Engineer: An arginine on a target loop meets both CDR1 and CDR3 of this nanobody. The target is a toxin from Campylobacterales, possibly just one domain of it.

Target: MEFVYDKKKNQILFEQRGLTFEQAIEIIAEEGVLLDFQHPNTEEYPNQKIMVISIDHYPHCIPYVMDGEKFILKTIFKDRRFKYLLEETDED

Starting nanobody: EVKLVESGGGLVQPGGSLRLSCAASGSTELPLIMGWYRQTPGKQRDLVADILIAGVAKYGDSVKGRFTISRDNTKNTVYLQMNSLKPEDTAVYYCYGEYFDGAQYWGQGTQVTVSS

Predicted complex (target, then binder):
């Protein structure tokens, strides 16, 4: 998998949220994604998809677009609505 | 304006089955989350089941193994298959939808009555 991102956005992301695309990429490679789905607003974001990953045991969304085989990452943000994906086996 | 419309409620004997449907209209955007809550008189609404746009479902403890939630994104509709119904499942069932921006919508409710 090839990942691409804007260096200025990465810096802003780190300064504002303590997150980097490099951190997210490492987690994707080592642990995989929890979900991957089309942005629900296809009129405004027709080619945008969203990956969900766990960073520090908390769900984060990563909107992205595909350019051929490249994943162009847009941003990273927390989203509590995916928390139960981290709780899936509590009654085994 | 987003509108949620439930159907499929009714009267059924213990051990029976019902299938609820809820169609969302008024937007081309799909809800991130669709689901069902239920309420008995004097109590708060309790989660029955919800399902993410990607098909991952969550169930309340009292309905696990008996109820199945599914959604059809091409019809913007969520379904609740209710099997092995018990008198304690008697309630008004409300369809619920939450959009990606956090906007929340509720249906008017459909009565489910489980009685001999």

Analyst: That is target R81, near the aromatic F37, F82 and Y84. The structures and binding effects here are all predicted, not measured. Numbering runs sequentially along each chain, without an antibody scheme, and every mutation is in the binder.

Engineer: Would T28R, in CDR1, make the binder better?

Analyst: Probably not; predicted binding looks unchanged. Threonine hydrogen-bonds to target E43, and arginine forms a salt bridge instead, apparently an even trade. T28 stays.

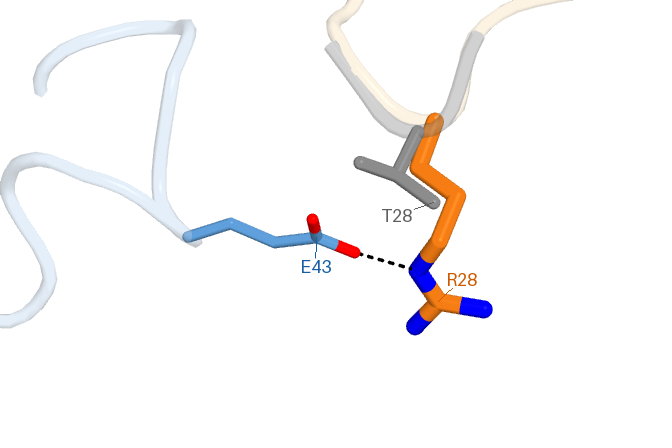
T28R beside target E43, with the old side chain gray, the new one orange and target residues blue. The close-ups each come from a single predicted structure, whose polar contacts are dashed; some don't hold up in repeat predictions, and the text doesn't count them.

Engineer: Would L52Y, in CDR2, bind better or worse than the running best?

Analyst: Far worse, by prediction. Leucine rests against target F82 and Y84, whereas the tyrosine candidate cannot be placed reliably. The larger ring may not fit there.

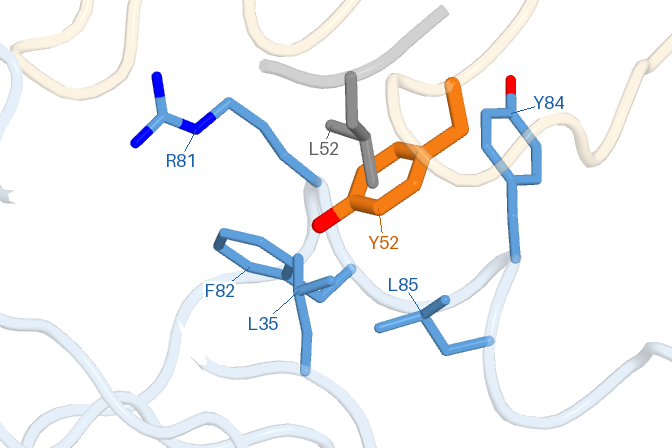
L52Y with target L35, R81, F82, Y84 and L85.

Engineer: With L32Q in CDR1 and V56L in CDR2, is binding tightened or loosened?

Analyst: Greatly loosened in the model, with no convincing binding arrangement. L32 normally nestles against target F37, R81 and F82, while V56 touches Y84 and L85 and hydrogen-bonds to Y84 through its backbone. Polar glutamine may suit that greasy patch poorly, but either mutation could be responsible.

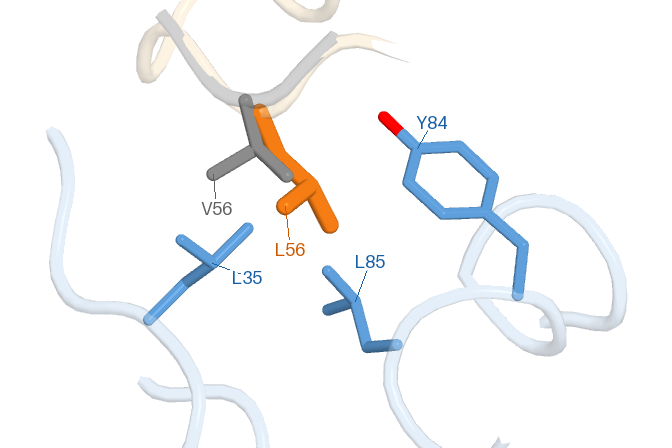
V56L laid onto the earlier pose, with target L35, Y84 and L85.

Engineer: In the model, does D50S in CDR2 tighten or loosen the complex?

Analyst: It tightens the modelled complex and joins the running best. Aspartate only grazes target Y84 and serine makes no lasting contact, so contacts don't explain the gain. Removing a charge at the interface's edge may help.

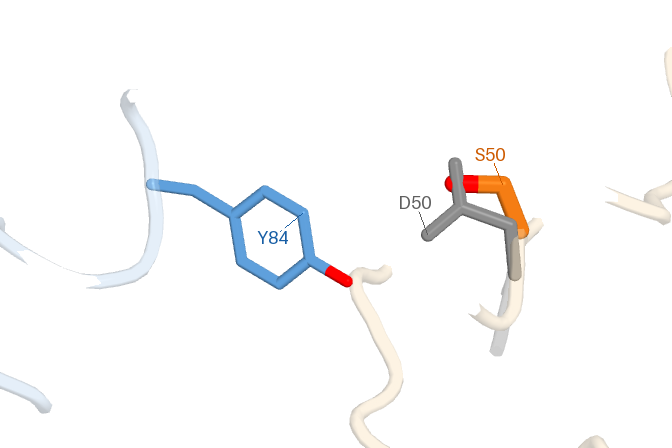
D50S near target Y84.

Engineer: Would K58R, also in CDR2, improve the binder?

Analyst: Probably, yes; predicted binding improves, and R58 is carried forward. Both side chains lie against target Y84, but arginine's flat guanidinium group may suit the ring better.

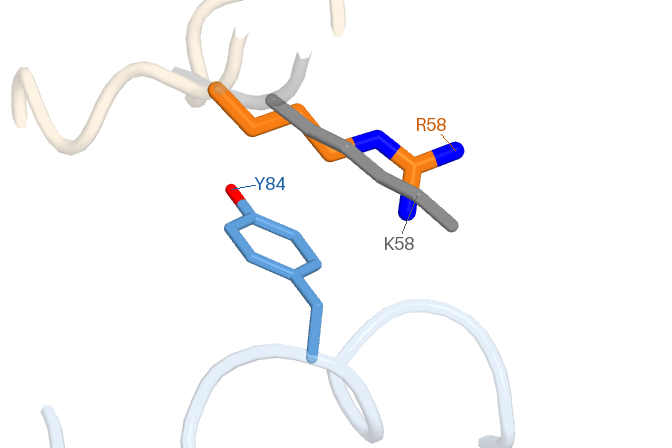
K58R beside target Y84.

Engineer: Would a candidate with L30F in CDR1 and L52F in CDR2 bind better or worse?

Analyst: Far worse than the running best, as computed. Position 30 loses its backbone hydrogen bond with target P40, and binder V56 loses its own to Y84. F52 keeps leucine's target neighbours and adds R81. Crowding at 52 would fit the tyrosine result, though L30F may share the blame.

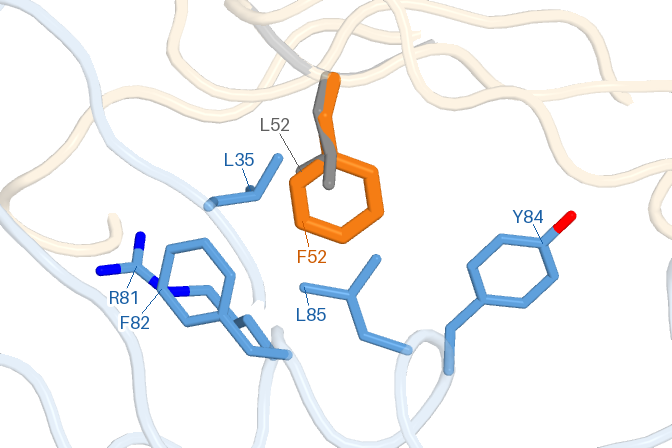
L52F with target L35, R81, F82, Y84 and L85.

Engineer: With Y99F in CDR3, is binding tightened or loosened?

Analyst: Seemingly neither, in the prediction, so Y99 stays. Either residue hydrogen-bonds to target R81 through its backbone, which needs no side-chain hydroxyl.

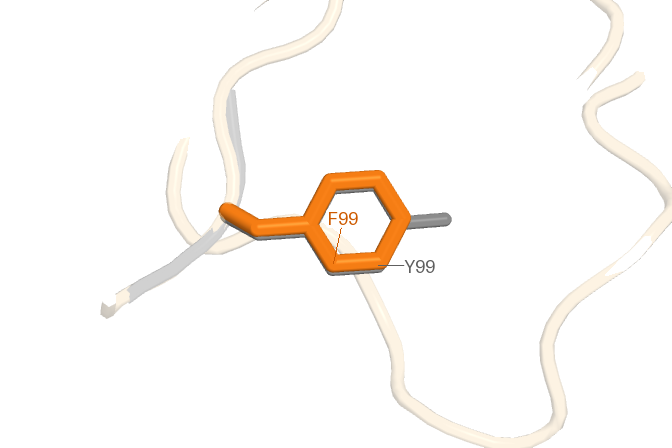
Y99F, with no target residue close enough to draw.

Engineer: Does I33L in CDR1 tighten or loosen the modelled complex?

Analyst: It is predicted to loosen it. Isoleucine leans on target R81, and leucine fails to hold that contact. The two are equal in size, so branching probably matters.

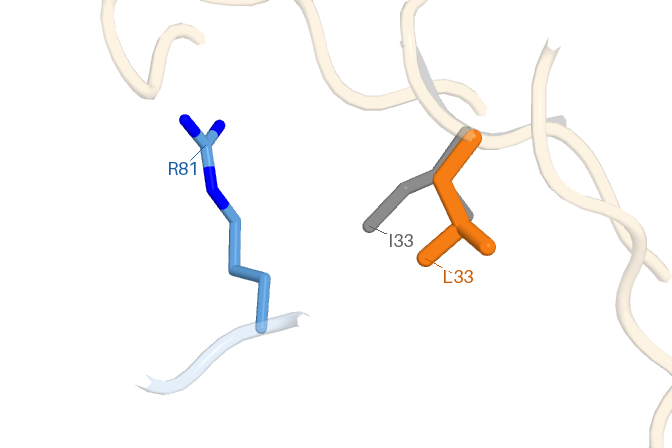
I33L near target R81.

Engineer: Would L30K in CDR1 plus I53V in CDR2 make the binder better?

Analyst: Probably, yes; computed binding improves, and both enter the running best. K30 keeps the backbone bond with target P40 and also settles against it. V53 gives up P40 but holds target F37, which binder A54 now reaches too. Binder E29 also leaves P40. This candidate alone cannot divide the credit.

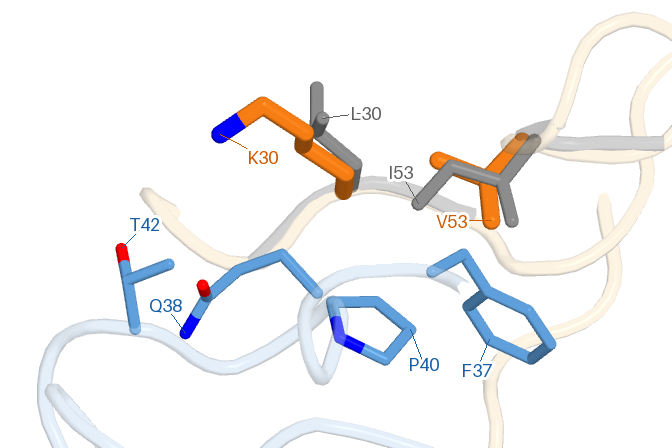
I53V and L30K with target F37, Q38, P40 and T42.

Engineer: Would R58T bind better or worse than the running best?

Analyst: Far worse, the prediction says. Threonine scarcely reaches target Y84, and binder V56 loses its backbone bond to that tyrosine. Arginine's reach may steady this whole stretch of CDR2.

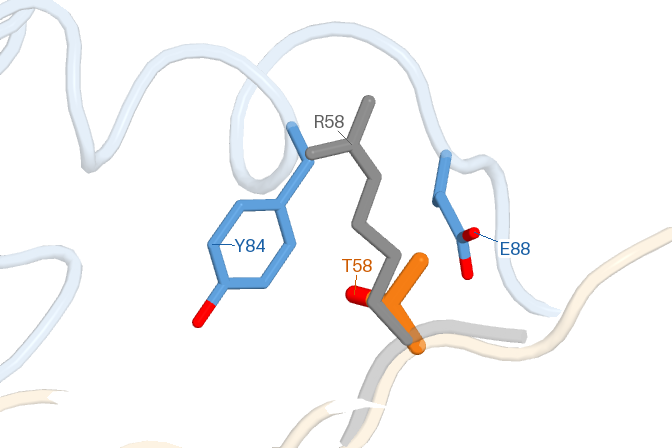
R58T with target Y84 and E88.

Engineer: With K30L, restoring the original leucine, is binding tightened or loosened?

Analyst: Neither, as modelled, and K30 stays. The extra packing against target P40 goes, but the backbone bond survives. That suggests I53V supplies most of the gain from the paired mutations.

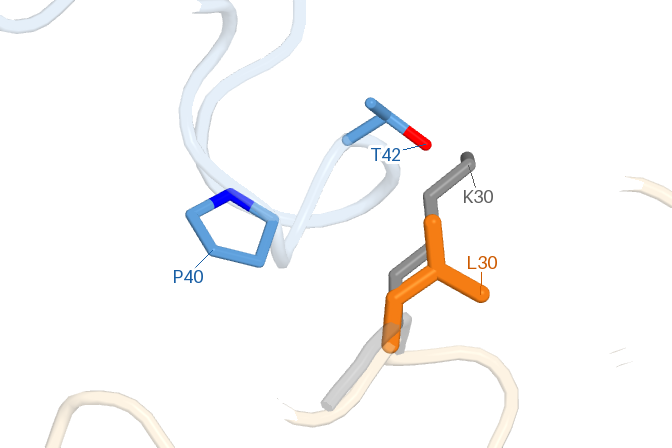
K30L with target P40 and T42.

Engineer: In the model, does E98D in CDR3 tighten or loosen the complex?

Analyst: Neither; modelled binding is about the same, so E98 remains. The shorter acid still forms the salt bridge with target R81. Binder A54 loses touch with target L35 at no evident cost.

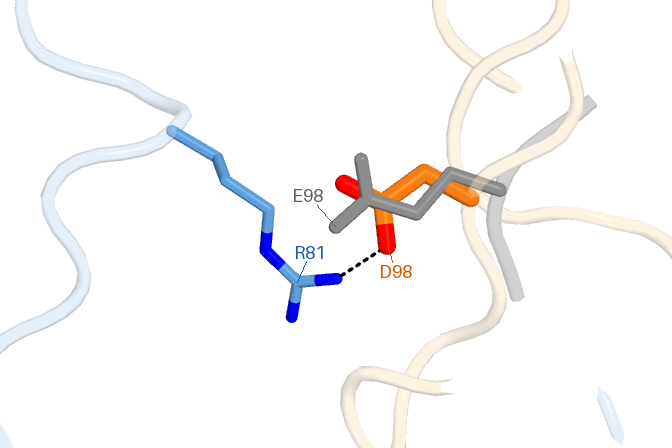
E98D beside target R81.

Engineer: Would I33N improve the binder?

Analyst: Probably not; predicted binding is worse. Asparagine loses isoleucine's hold on target R81. Farther off, binder A54 parts from L35, and V56 loses both its bond and its packing with Y84. Since leucine also falls short, isoleucine's shape seems to matter beyond its greasiness.

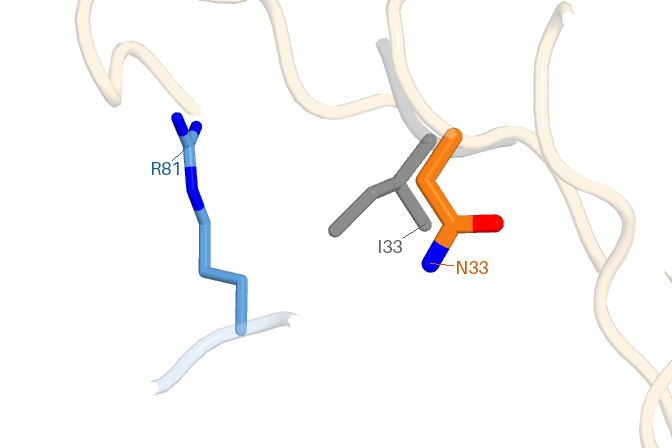
I33N near target R81.

Engineer: Would V53M bind better or worse than the running best?

Analyst: Far worse, as computed. Methionine keeps target F37 and regains P40, as does binder E29, while A54 loses F37. This resembles the isoleucine arrangement, so contacts don't explain the size of the drop. Perhaps a smaller residue lets CDR2 sit closer.

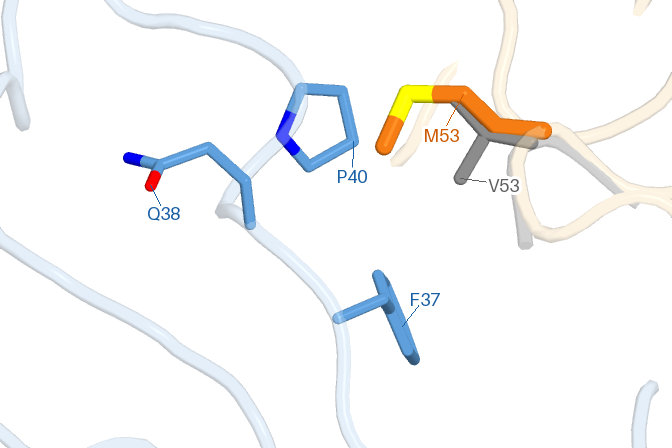
V53M with target F37, Q38 and P40.

Engineer: With V56I and R58L together, is binding tightened or loosened?

Analyst: Sharply loosened, by prediction, and the binder sits differently. Both positions leave target Y84. I56 also leaves L85, meeting R81 and F82 with a backbone bond to R81, while L58 lies against R80 and R81. These new contacts apparently fail to compensate, and neither mutation can be singled out here.

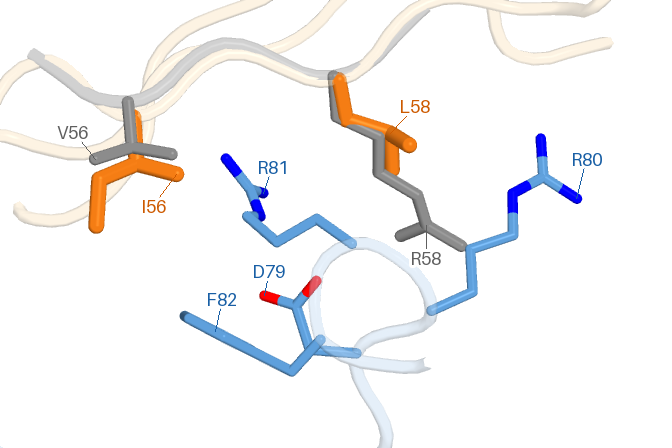
V56I and R58L, with the old binder laid onto the new pose beside target D79, R80, R81 and F82.

Engineer: Does R58L alone tighten or loosen the modelled complex?

Analyst: It loosens the modelled complex greatly. Arginine's contact with target Y84 gives way to no dependable placement at all, so this mutation could suffice to explain the pair's loss. Alongside lysine and threonine, it suggests a need for length, positive charge or both.

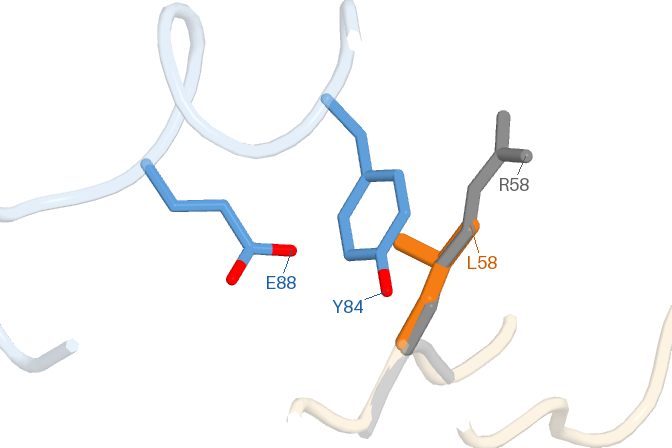
R58L laid onto the earlier pose, with target Y84 and E88.

Engineer: Would L32P in CDR1 make the binder better?

Analyst: Probably not; it is predicted to be far worse, and its placement is uncertain. Proline may both distort the loop and vacate the space leucine fills among target F37, R81 and F82.

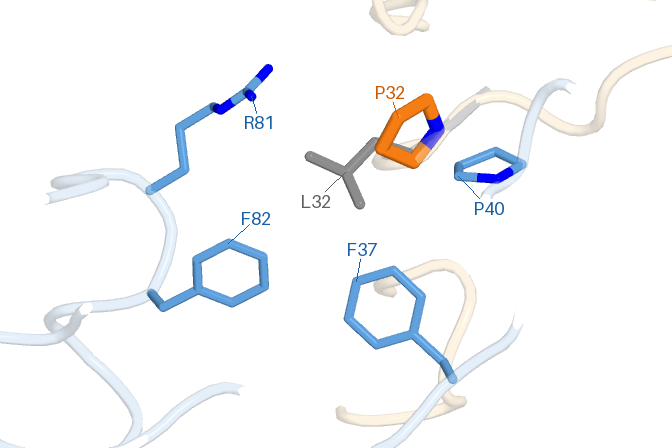
L32P laid onto the earlier pose, with target F37, P40, R81 and F82.

Engineer: Which candidate is best overall?

Analyst: The one carrying L30K, D50S, I53V and K58R. It is predicted to bind far better than the start, with a confidently modelled interface.

Its sequence: EVKLVESGGGLVQPGGSLRLSCAASGSTEKPLIMGWYRQTPGKQRDLVASILVAGVARYGDSVKGRFTISRDNTKNTVYLQMNSLKPEDTAVYYCYGEYFDGAQYWGQGTQVTVSS

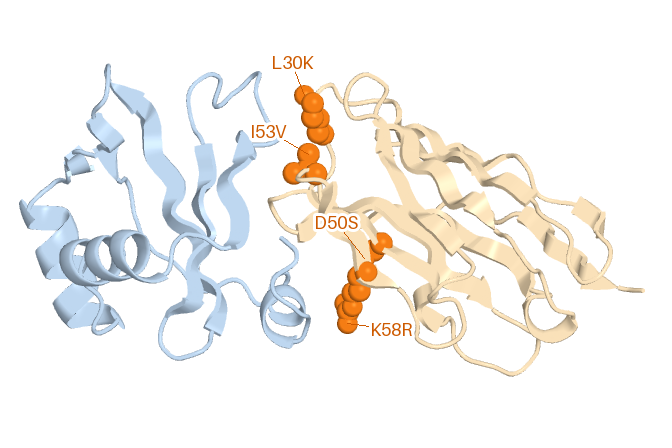
The whole final complex, target pale blue and binder pale orange, with side chains that differ from the start as orange spheres.

Engineer: What does this target want from a binder?

Analyst: The predictions favor closely fitted aliphatic side chains: L32 among target F37, R81 and F82, I33 against R81, L52 against F82 and Y84, and a small valine at 53 on F37. Around target Y84, they favor arginine at 58, the backbone bond from V56, and serine over aspartate at 50.

Either acid at binder 98 pairs with R81, and positions 28, 30 and 99 tolerate some change where their polar contacts survive. Binder F100 lies against target H39, P40, I50 and F77, though no mutation tests its importance.

The predictions argue against proline at 32, leucine or asparagine at 33, methionine at 53, shorter uncharged residues at 58, and tyrosine, perhaps any aromatic ring, at 52.